The target is a HEPN domain-containing protein from Caulobacteraceae, possibly just one domain of it. Its binding site consists of helical surfaces and the loop between them, and the binder is an antibody Fv.

The target sequence is: MTKIRYLGVTDPKAAFETLRPYHRALIALQTKCRPFGTDYLILAAAQKALETAAYHFTRDTAFYSGKPHG

The starting Fv is: VH: QVQLQQSGPRLVRPSQTLSLTCAISGDSVSNSDAMWSWIRQSPSRGLEWLGRTWYLSRWRDDYAVSVKSRITVNPDTSRNQFTLQLNSVTPEDTALYYCARRSLDLGIIPTIEEYWGQGTLVTVSS VL: QSALTQPASVSGSPGQSITISCTGTSSDDERYFGASWYQQHPDKAPKVLLYEDSMRASGVSSRFSGSKSGNTASLTISGLQAEDQADYHCSSDTSSNQVVFGGGTKLTVL

Modelled complex:
Amino acid sequence: MTKIRYLGVTDPKAAFETLRPYHRALIALQTKCRPFGTDYLILAAAQKALETAAYHFTRDTAFYSGKPHG
Amino acid sequence: QVQLQQSGPRLVRPSQTLSLTCAISGDSVSNSDAMWSWIRQSPSRGLEWLGRTWYLSRWRDDYAVSVKSRITVNPDTSRNQFTLQLNSVTPEDTALYYCARRSLDLGIIPTIEEYWGQGTLVTVSS
Amino acid sequence: QSALTQPASVSGSPGQSITISCTGTSSDDERYFGASWYQQHPDKAPKVLLYEDSMRASGVSSRFSGSKSGNTASLTISGLQAEDQADYHCSSDTSSNQVVFGGGTKLTVL
Repeated sequence: MTKIRYLGVTDPKAAFETLRPYHRALIALQTKCRPFGTDYLILAAAQKALETAAYHFTRDTAFYSGKPHG
Repeated sequence: QVQLQQSGPRLVRPSQTLSLTCAISGDSVSNSDAMWSWIRQSPSRGLEWLGRTWYLSRWRDDYAVSVKSRITVNPDTSRNQFTLQLNSVTPEDTALYYCARRSLDLGIIPTIEEYWGQGTLVTVSS
Repeated sequence: QSALTQPASVSGSPGQSITISCTGTSSDDERYFGASWYQQHPDKAPKVLLYEDSMRASGVSSRFSGSKSGNTASLTISGLQAEDQADYHCSSDTSSNQVVFGGGTKLTVL
């Protein structure tokens, strides 16, 4: 019988590295918005959610704030 | 709880630089969920926004046009504070100066909190 | 002078509703966004009530509501109470990345 196929995120740093362009894009969109206006705040919430997920899997609190890890 | 504690001189002579400090406890000045501002209040002009700074991948700022040539707002991560420097003051700069923190309060729908410091009355006089 | 015009004073009786207006200049060169409203009691720092025209800040009573039409923002206080007697300030972002305040409105509760 086939085993359960939920393997999880097996290489978290590599997986979340693929999302770095989207994190950068969220910041770029925020720079076009009034600081702490409604659009800015909605984008900030999305940015924080991505950062929280990255921390959960990589245990790196600064995963997107630094340079890509090699 | 986050608290803002202001310090600085009460009297500054014309042509000198006014320097005020807003010390932060319960939060980091580099918290990207917060924006740090200086506002002043006088009987003749009411409330007057001076500038703001916030961290979004790097430090950003906006300054009031009326003071842009004379003002700097500086975050200081090592002391966990932010400062106001206003150069070449005149008696028209006499006011009650406030620092303020506007912050994102995350939930299902993001909202904001905003707190102001206690105020520092600065008189510019010879 | 203030870029935003507010009435100098308003008054109301306990239990009534009052509205305070905040109007930007009619200059074609400036647009106004994201009105905020502040309550200030004597010798106290301002306290934010509303931001982005109509959003209540955390912990602010639903008796305070806001709206905007054109260049005029409005703060409505329903069910007036004695402690509502204070100065009220509006502020707005501008299209030139400035923040501007109104001249303030003194509310008297009679």

Target R34, P35, F36 and G37 form the loop, with helical I27, Q30 and T31 before it and helical residues from T38 to K48 after it. Numbering runs sequentially along each chain and follows no antibody scheme. Every structure and outcome here is computed, and none has been measured in an experiment. Each mutant is compared with the parent sequence, meaning the best design up to that point.

Heavy-chain I112→L / light-chain E52→D would impair predicted recognition of the target. True?

True, recognition is predicted to suffer, and the parent sequence stays. In the parent, I112 in CDR-H3 rests against target L41. E52 in CDR-L2 forms a salt bridge with target R34, lies against G37 and hydrogen-bonds to T38. The mutant cannot be placed reliably on the target. Aspartate may be too short for glutamate's polar contacts, but the differently branched leucine could also be responsible.

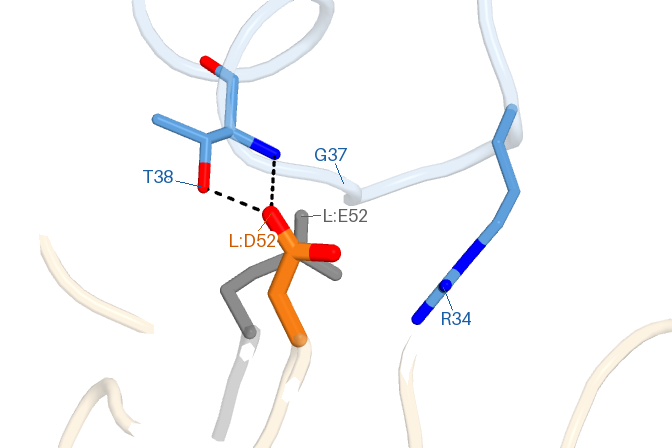
Light-chain E52→D is shown with target R34, G37 and T38, with the old side chain gray, the new one orange and the target's residues blue. Only one of the repeated predictions is pictured each time, with dashes for its possible hydrogen bonds; the discussion ignores those that don't recur across predictions.

Would heavy-chain M35→W be considered affinity-maturing in the model?

No, it erodes predicted affinity and is left behind. M35 in CDR-H1 sits against target F36, whereas the tryptophan mutant has no dependable binding geometry. A rigid double ring probably needs more room than the flexible methionine does.

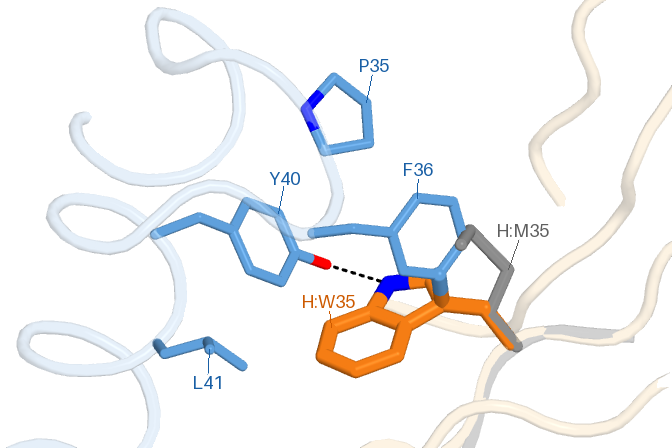
Heavy-chain M35→W is shown with target P35, F36, Y40 and L41.

If light-chain G34→R / D93→E were dropped from the panel, would a better predicted binder be missed?

No, drop it; modelled binding declines. G34 in CDR-L1 only grazes target R34, while D93 in CDR-L3 forms a salt bridge with it. The mutant's placement is uncertain. An added arginine might crowd or repel the target's own, and the longer acid might misalign the bridge, but the effects cannot be separated.

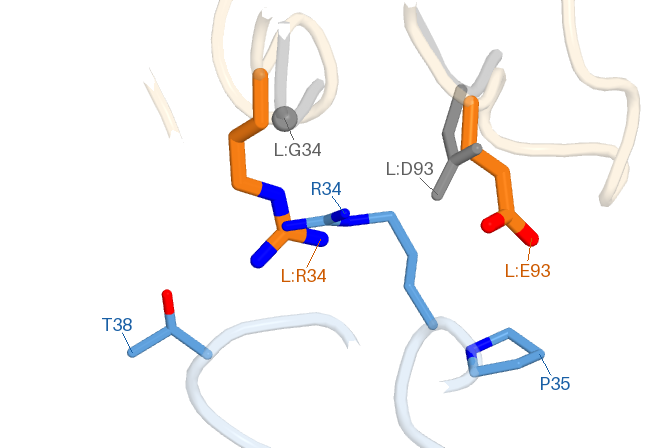
Light-chain G34→R / D93→E is laid onto the parent's pose beside target R34, P35 and T38.

What does heavy-chain R52→L / P110→F do to predicted binding?

It greatly impairs predicted binding, so neither substitution is kept. R52 in CDR-H2 leans on target P35, and P110 in CDR-H3 lightly brushes target L41 and A45. No trustworthy pose emerges for the mutant. Losing arginine's reach could matter, as could trading a loop-stiffening proline for a bulky aromatic residue.

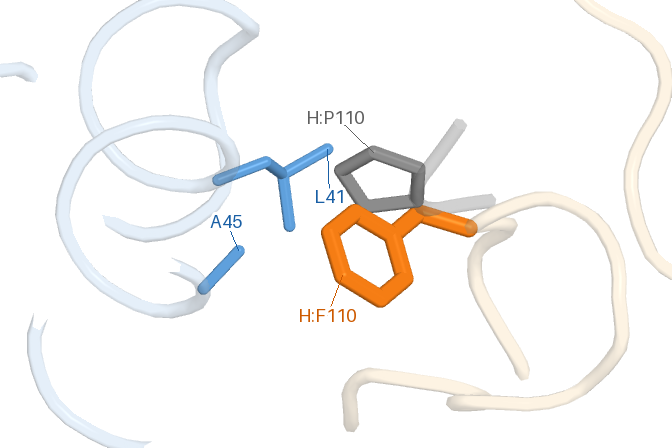
Heavy-chain P110→F is shown with target L41 and A45.

You need a binder at least as good as the parent sequence. Is heavy-chain A34→L expected to clear that bar?

Yes, it roughly matches the parent in the prediction, though it does not replace it. Alanine and leucine at this CDR-H1 position both make only marginal contact with target F36, so the extra hydrophobic bulk appears to add little.

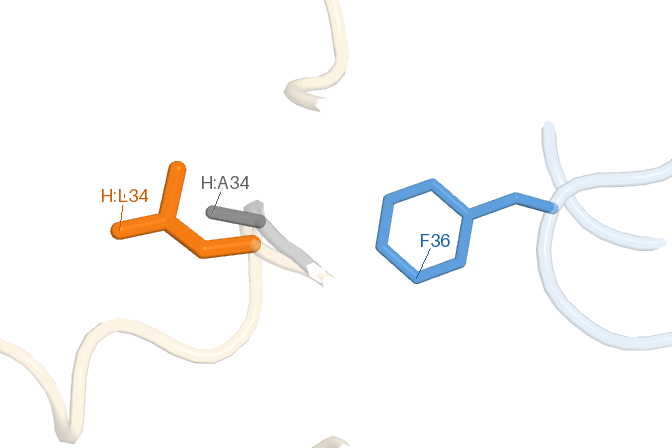
Heavy-chain A34→L is shown with target F36.

Would you keep the heavy-chain M35→I / W54→G mutant or drop it?

Drop it; predicted binding suffers. In the parent, M35 meets target F36, and W54 in CDR-H2 covers target P35 and F36. The mutant's contacts are too uncertain to describe. Glycine removes a broad surface suited to those rings, which is a plausible cause, although the branched isoleucine may contribute.

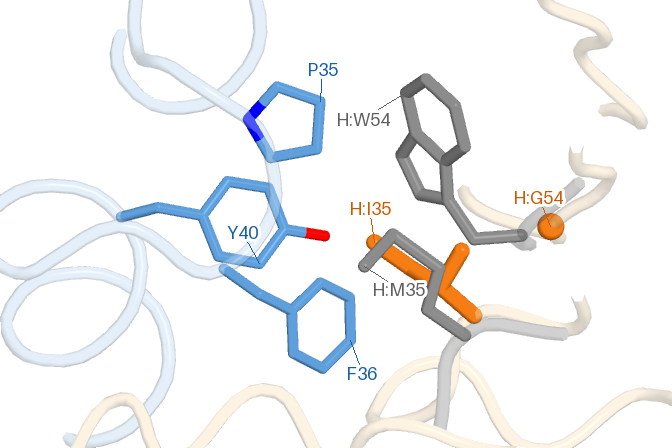
Heavy-chain M35→I / W54→G is laid onto the parent's pose beside target P35, F36 and Y40.

Heavy-chain R102→L / light-chain F33→E would impair predicted recognition of the target. True?

Not true; recognition is predicted to improve, and this mutant becomes the parent sequence. Light-chain F33 in CDR-L1 lies against target R34, and glutamate preserves that contact while adding a salt bridge. In CDR-H3, leucine takes over arginine's contact with target F36, offering the ring an uncharged partner. Heavy-chain P110 also settles against target L41. Both substitutions make chemical sense, but neither can be credited alone.

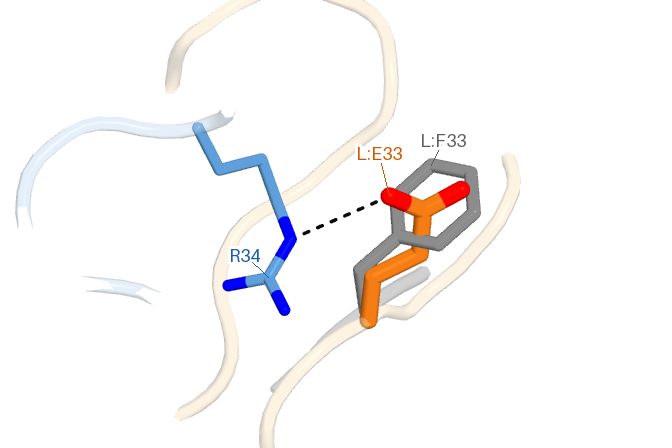
Light-chain F33→E is shown with target R34.

Would heavy-chain L56→F / light-chain G34→S count as affinity-maturing in the model?

No, computed affinity falls, and the parent is retained. L56 in CDR-H2 nestles among target I27, Q30 and Y40, while phenylalanine exchanges the Y40 contact for T31. Nearby, heavy-chain R52, W54 and S57 lose their respective contacts with target P35, F36 and I27. Light-chain S34, like glycine, hardly reaches target R34. The larger ring may displace CDR-H2, though the serine cannot be ruled out.

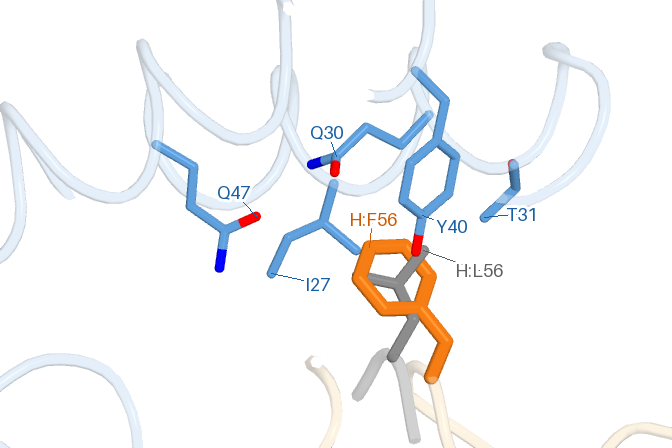
Heavy-chain L56→F is shown with target I27, Q30, T31, Y40 and Q47.

If heavy-chain A34→N were dropped from the panel, would a better predicted binder be missed?

Yes, keep it; it is predicted to bind better and becomes the parent sequence. Asparagine skims target F36 just as alanine does, so the contacts do not explain the gain. Since leucine here made little difference in an earlier parent, an effect of the polar amide on the shape of CDR-H1 is one possibility.

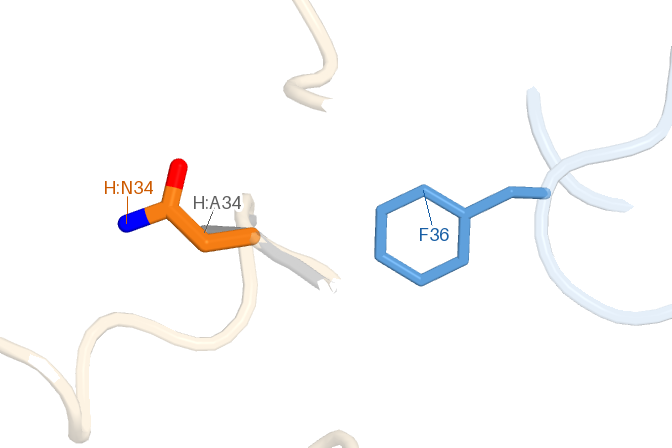
Heavy-chain A34→N is shown with target F36.

How does heavy-chain W54→Y / light-chain D93→Y affect predicted binding?

It sharply weakens modelled binding and is discarded. Heavy-chain Y54 still meets target P35 and F36. Light-chain D93 rests against target R34 in this parent, as does its replacement, but light-chain E33 loses its packing there. A bulky neutral ring may disturb the acidic surroundings of target R34, and tyrosine may cover the loop less fully than tryptophan.

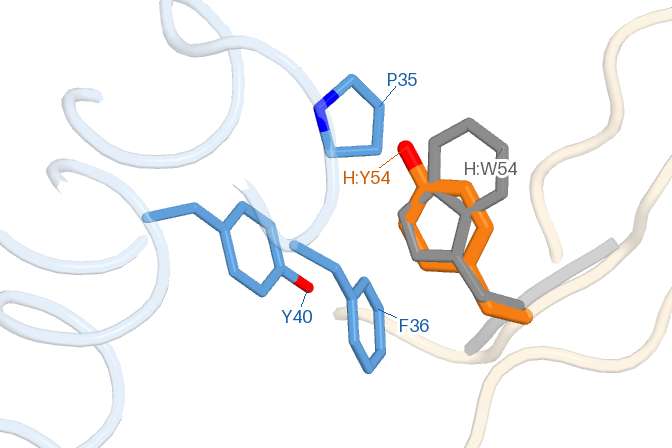
Heavy-chain W54→Y is shown with target P35, F36 and Y40.

Is heavy-chain L102→A expected to bind at least as well as the parent sequence?

No, it falls far short in the prediction, so leucine stays. Alanine still touches target F36, but heavy-chain W54 loses its contact with that ring. Target R34 gains a backbone hydrogen bond with light-chain E33 and a salt bridge with light-chain D93, yet these do not compensate. Leucine's bulk probably helps organize the packing around target F36.

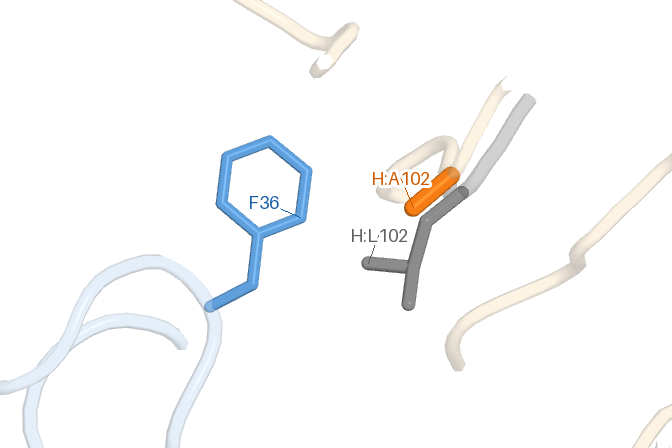
Heavy-chain L102→A is shown with target F36.

Would you keep the heavy-chain L104→A / I109→E mutant or drop it?

Keep it; predicted binding improves, making this the parent sequence. In CDR-H3, L104 contacts target F36, Y40 and L41, and alanine retains F36 and L41. Neither residue at heavy-chain position 109 engages the target consistently. Heavy-chain L106 gains target L41 and leaves K48, while light-chain E52 loses its contacts with target G37 and the T38 backbone. The smaller side chain may let CDR-H3 reseat, but these mixed changes do not clearly explain the gain or show which substitution provides it.

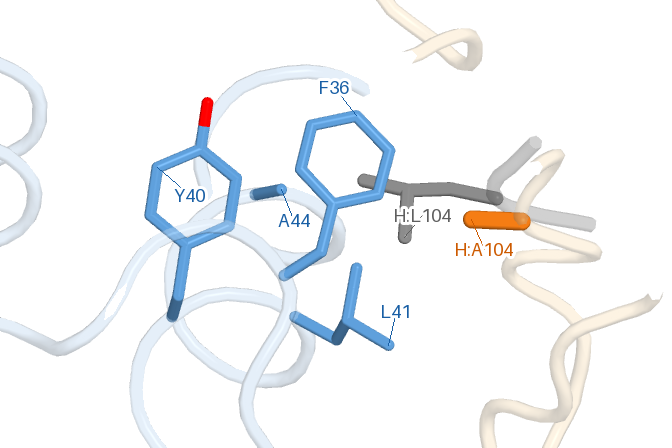
Heavy-chain L104→A is shown with target F36, Y40, L41 and A44.

Heavy-chain R60→L would impair predicted recognition of the target. True?

True, modelled recognition weakens, and arginine is retained. R60 in CDR-H2 just reaches target I27 and T31, whereas leucine makes no lasting contact. Heavy-chain I112 gains contact with target L41, so the contacts give little explanation. Arginine's length or charge may help at the rim of the site.

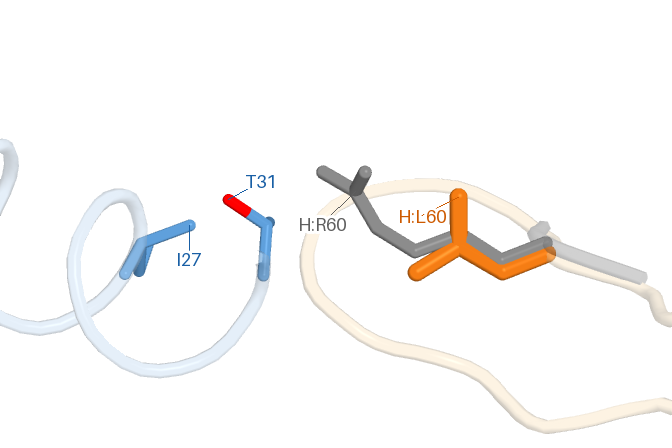
Heavy-chain R60→L is shown with target I27 and T31.

Would heavy-chain R52→Y / L102→W be expected to mature affinity?

No, predicted affinity drops, and the parent stands. Tyrosine preserves arginine's contact with target P35, but tryptophan only glances off target F36, where leucine sat closely. Heavy-chain A104 also loses target L41. Contacts gained by heavy-chain M35 and I112 and light-chain E52, with target P35, L41 and G37 respectively, do not offset this. Tryptophan may be too large here, although its effect is not isolated.

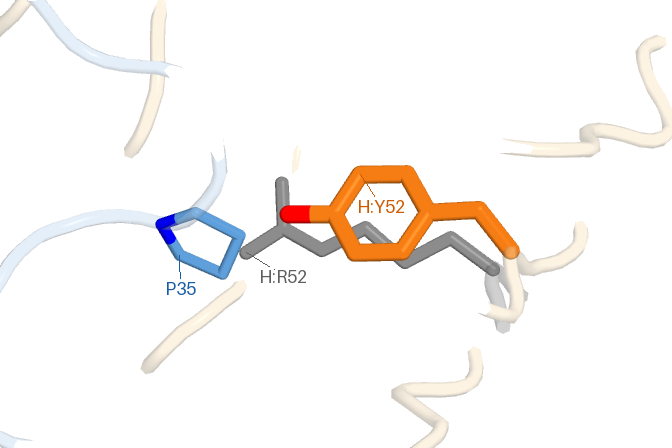
Heavy-chain R52→Y is shown with target P35.

Would leaving heavy-chain L56→R / light-chain Q98→T off the panel mean missing a better predicted binder?

No, leave it off; computed binding declines steeply. Heavy-chain L56 fits against target I27, Q30 and Y40. Arginine hydrogen-bonds to target Q30, Y40 and Q47 but keeps close packing only with Q30. Light-chain position 98 in CDR-L3 has no persistent target contact either way. Elsewhere, heavy-chain S32 loses its hydrogen bond to target K48, and heavy-chain A104 loses target L41. Heavy-chain L106 regains target K48, and light-chain E52 regains target G37 and the T38 backbone. The new hydrogen bonds seem a poor trade for nonpolar packing, though the threonine may act indirectly.

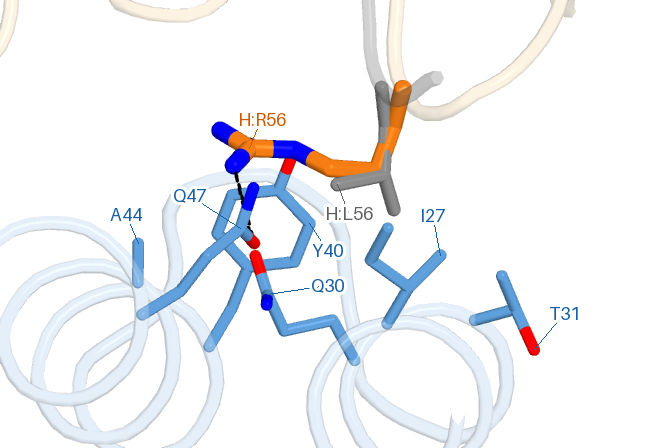
Heavy-chain L56→R is shown with target I27, Q30, Y40 and Q47.

The best design overall carries heavy-chain A34→N / R102→L / L104→A / I109→E and light-chain F33→E. It is predicted to bind far better than the starting Fv, and its interface is modelled with confidence.

Its sequence is: VH: QVQLQQSGPRLVRPSQTLSLTCAISGDSVSNSDNMWSWIRQSPSRGLEWLGRTWYLSRWRDDYAVSVKSRITVNPDTSRNQFTLQLNSVTPEDTALYYCARLSADLGIEPTIEEYWGQGTLVTVSS VL: QSALTQPASVSGSPGQSITISCTGTSSDDERYEGASWYQQHPDKAPKVLLYEDSMRASGVSSRFSGSKSGNTASLTISGLQAEDQADYHCSSDTSSNQVVFGGGTKLTVL

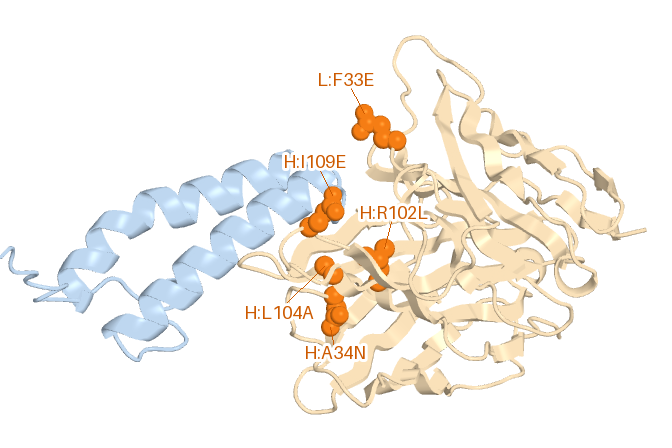
The whole final complex is shown with the target pale blue, the binder pale orange and the side chains that differ from the start as orange spheres.

Against this target, the predictions favor snug packing around loop residues P35 and F36, supplied by heavy-chain M35, R52, W54 and L102. Heavy-chain position 102 appears to need a medium-sized hydrophobic side chain. Around target R34 they favor acids, with light-chain E33 and E52 forming salt bridges and D93 alongside. On the helices, heavy-chain L56 suits target I27, Q30 and Y40, heavy-chain A104, L106 and P110 gather around target L41, and heavy-chain S32 and D33 give target K48 polar partners. At the edges, heavy-chain N34 and R60 are preferred despite little direct contact.

The predictions argue most directly against tryptophan at heavy-chain position 35, alanine at 102 and leucine at 60. With less certainty, because the substitutions come in pairs, they also discourage shrinking heavy-chain W54, putting a ring or a positive charge at heavy-chain position 56, and crowding target R34 with bulky or basic side chains.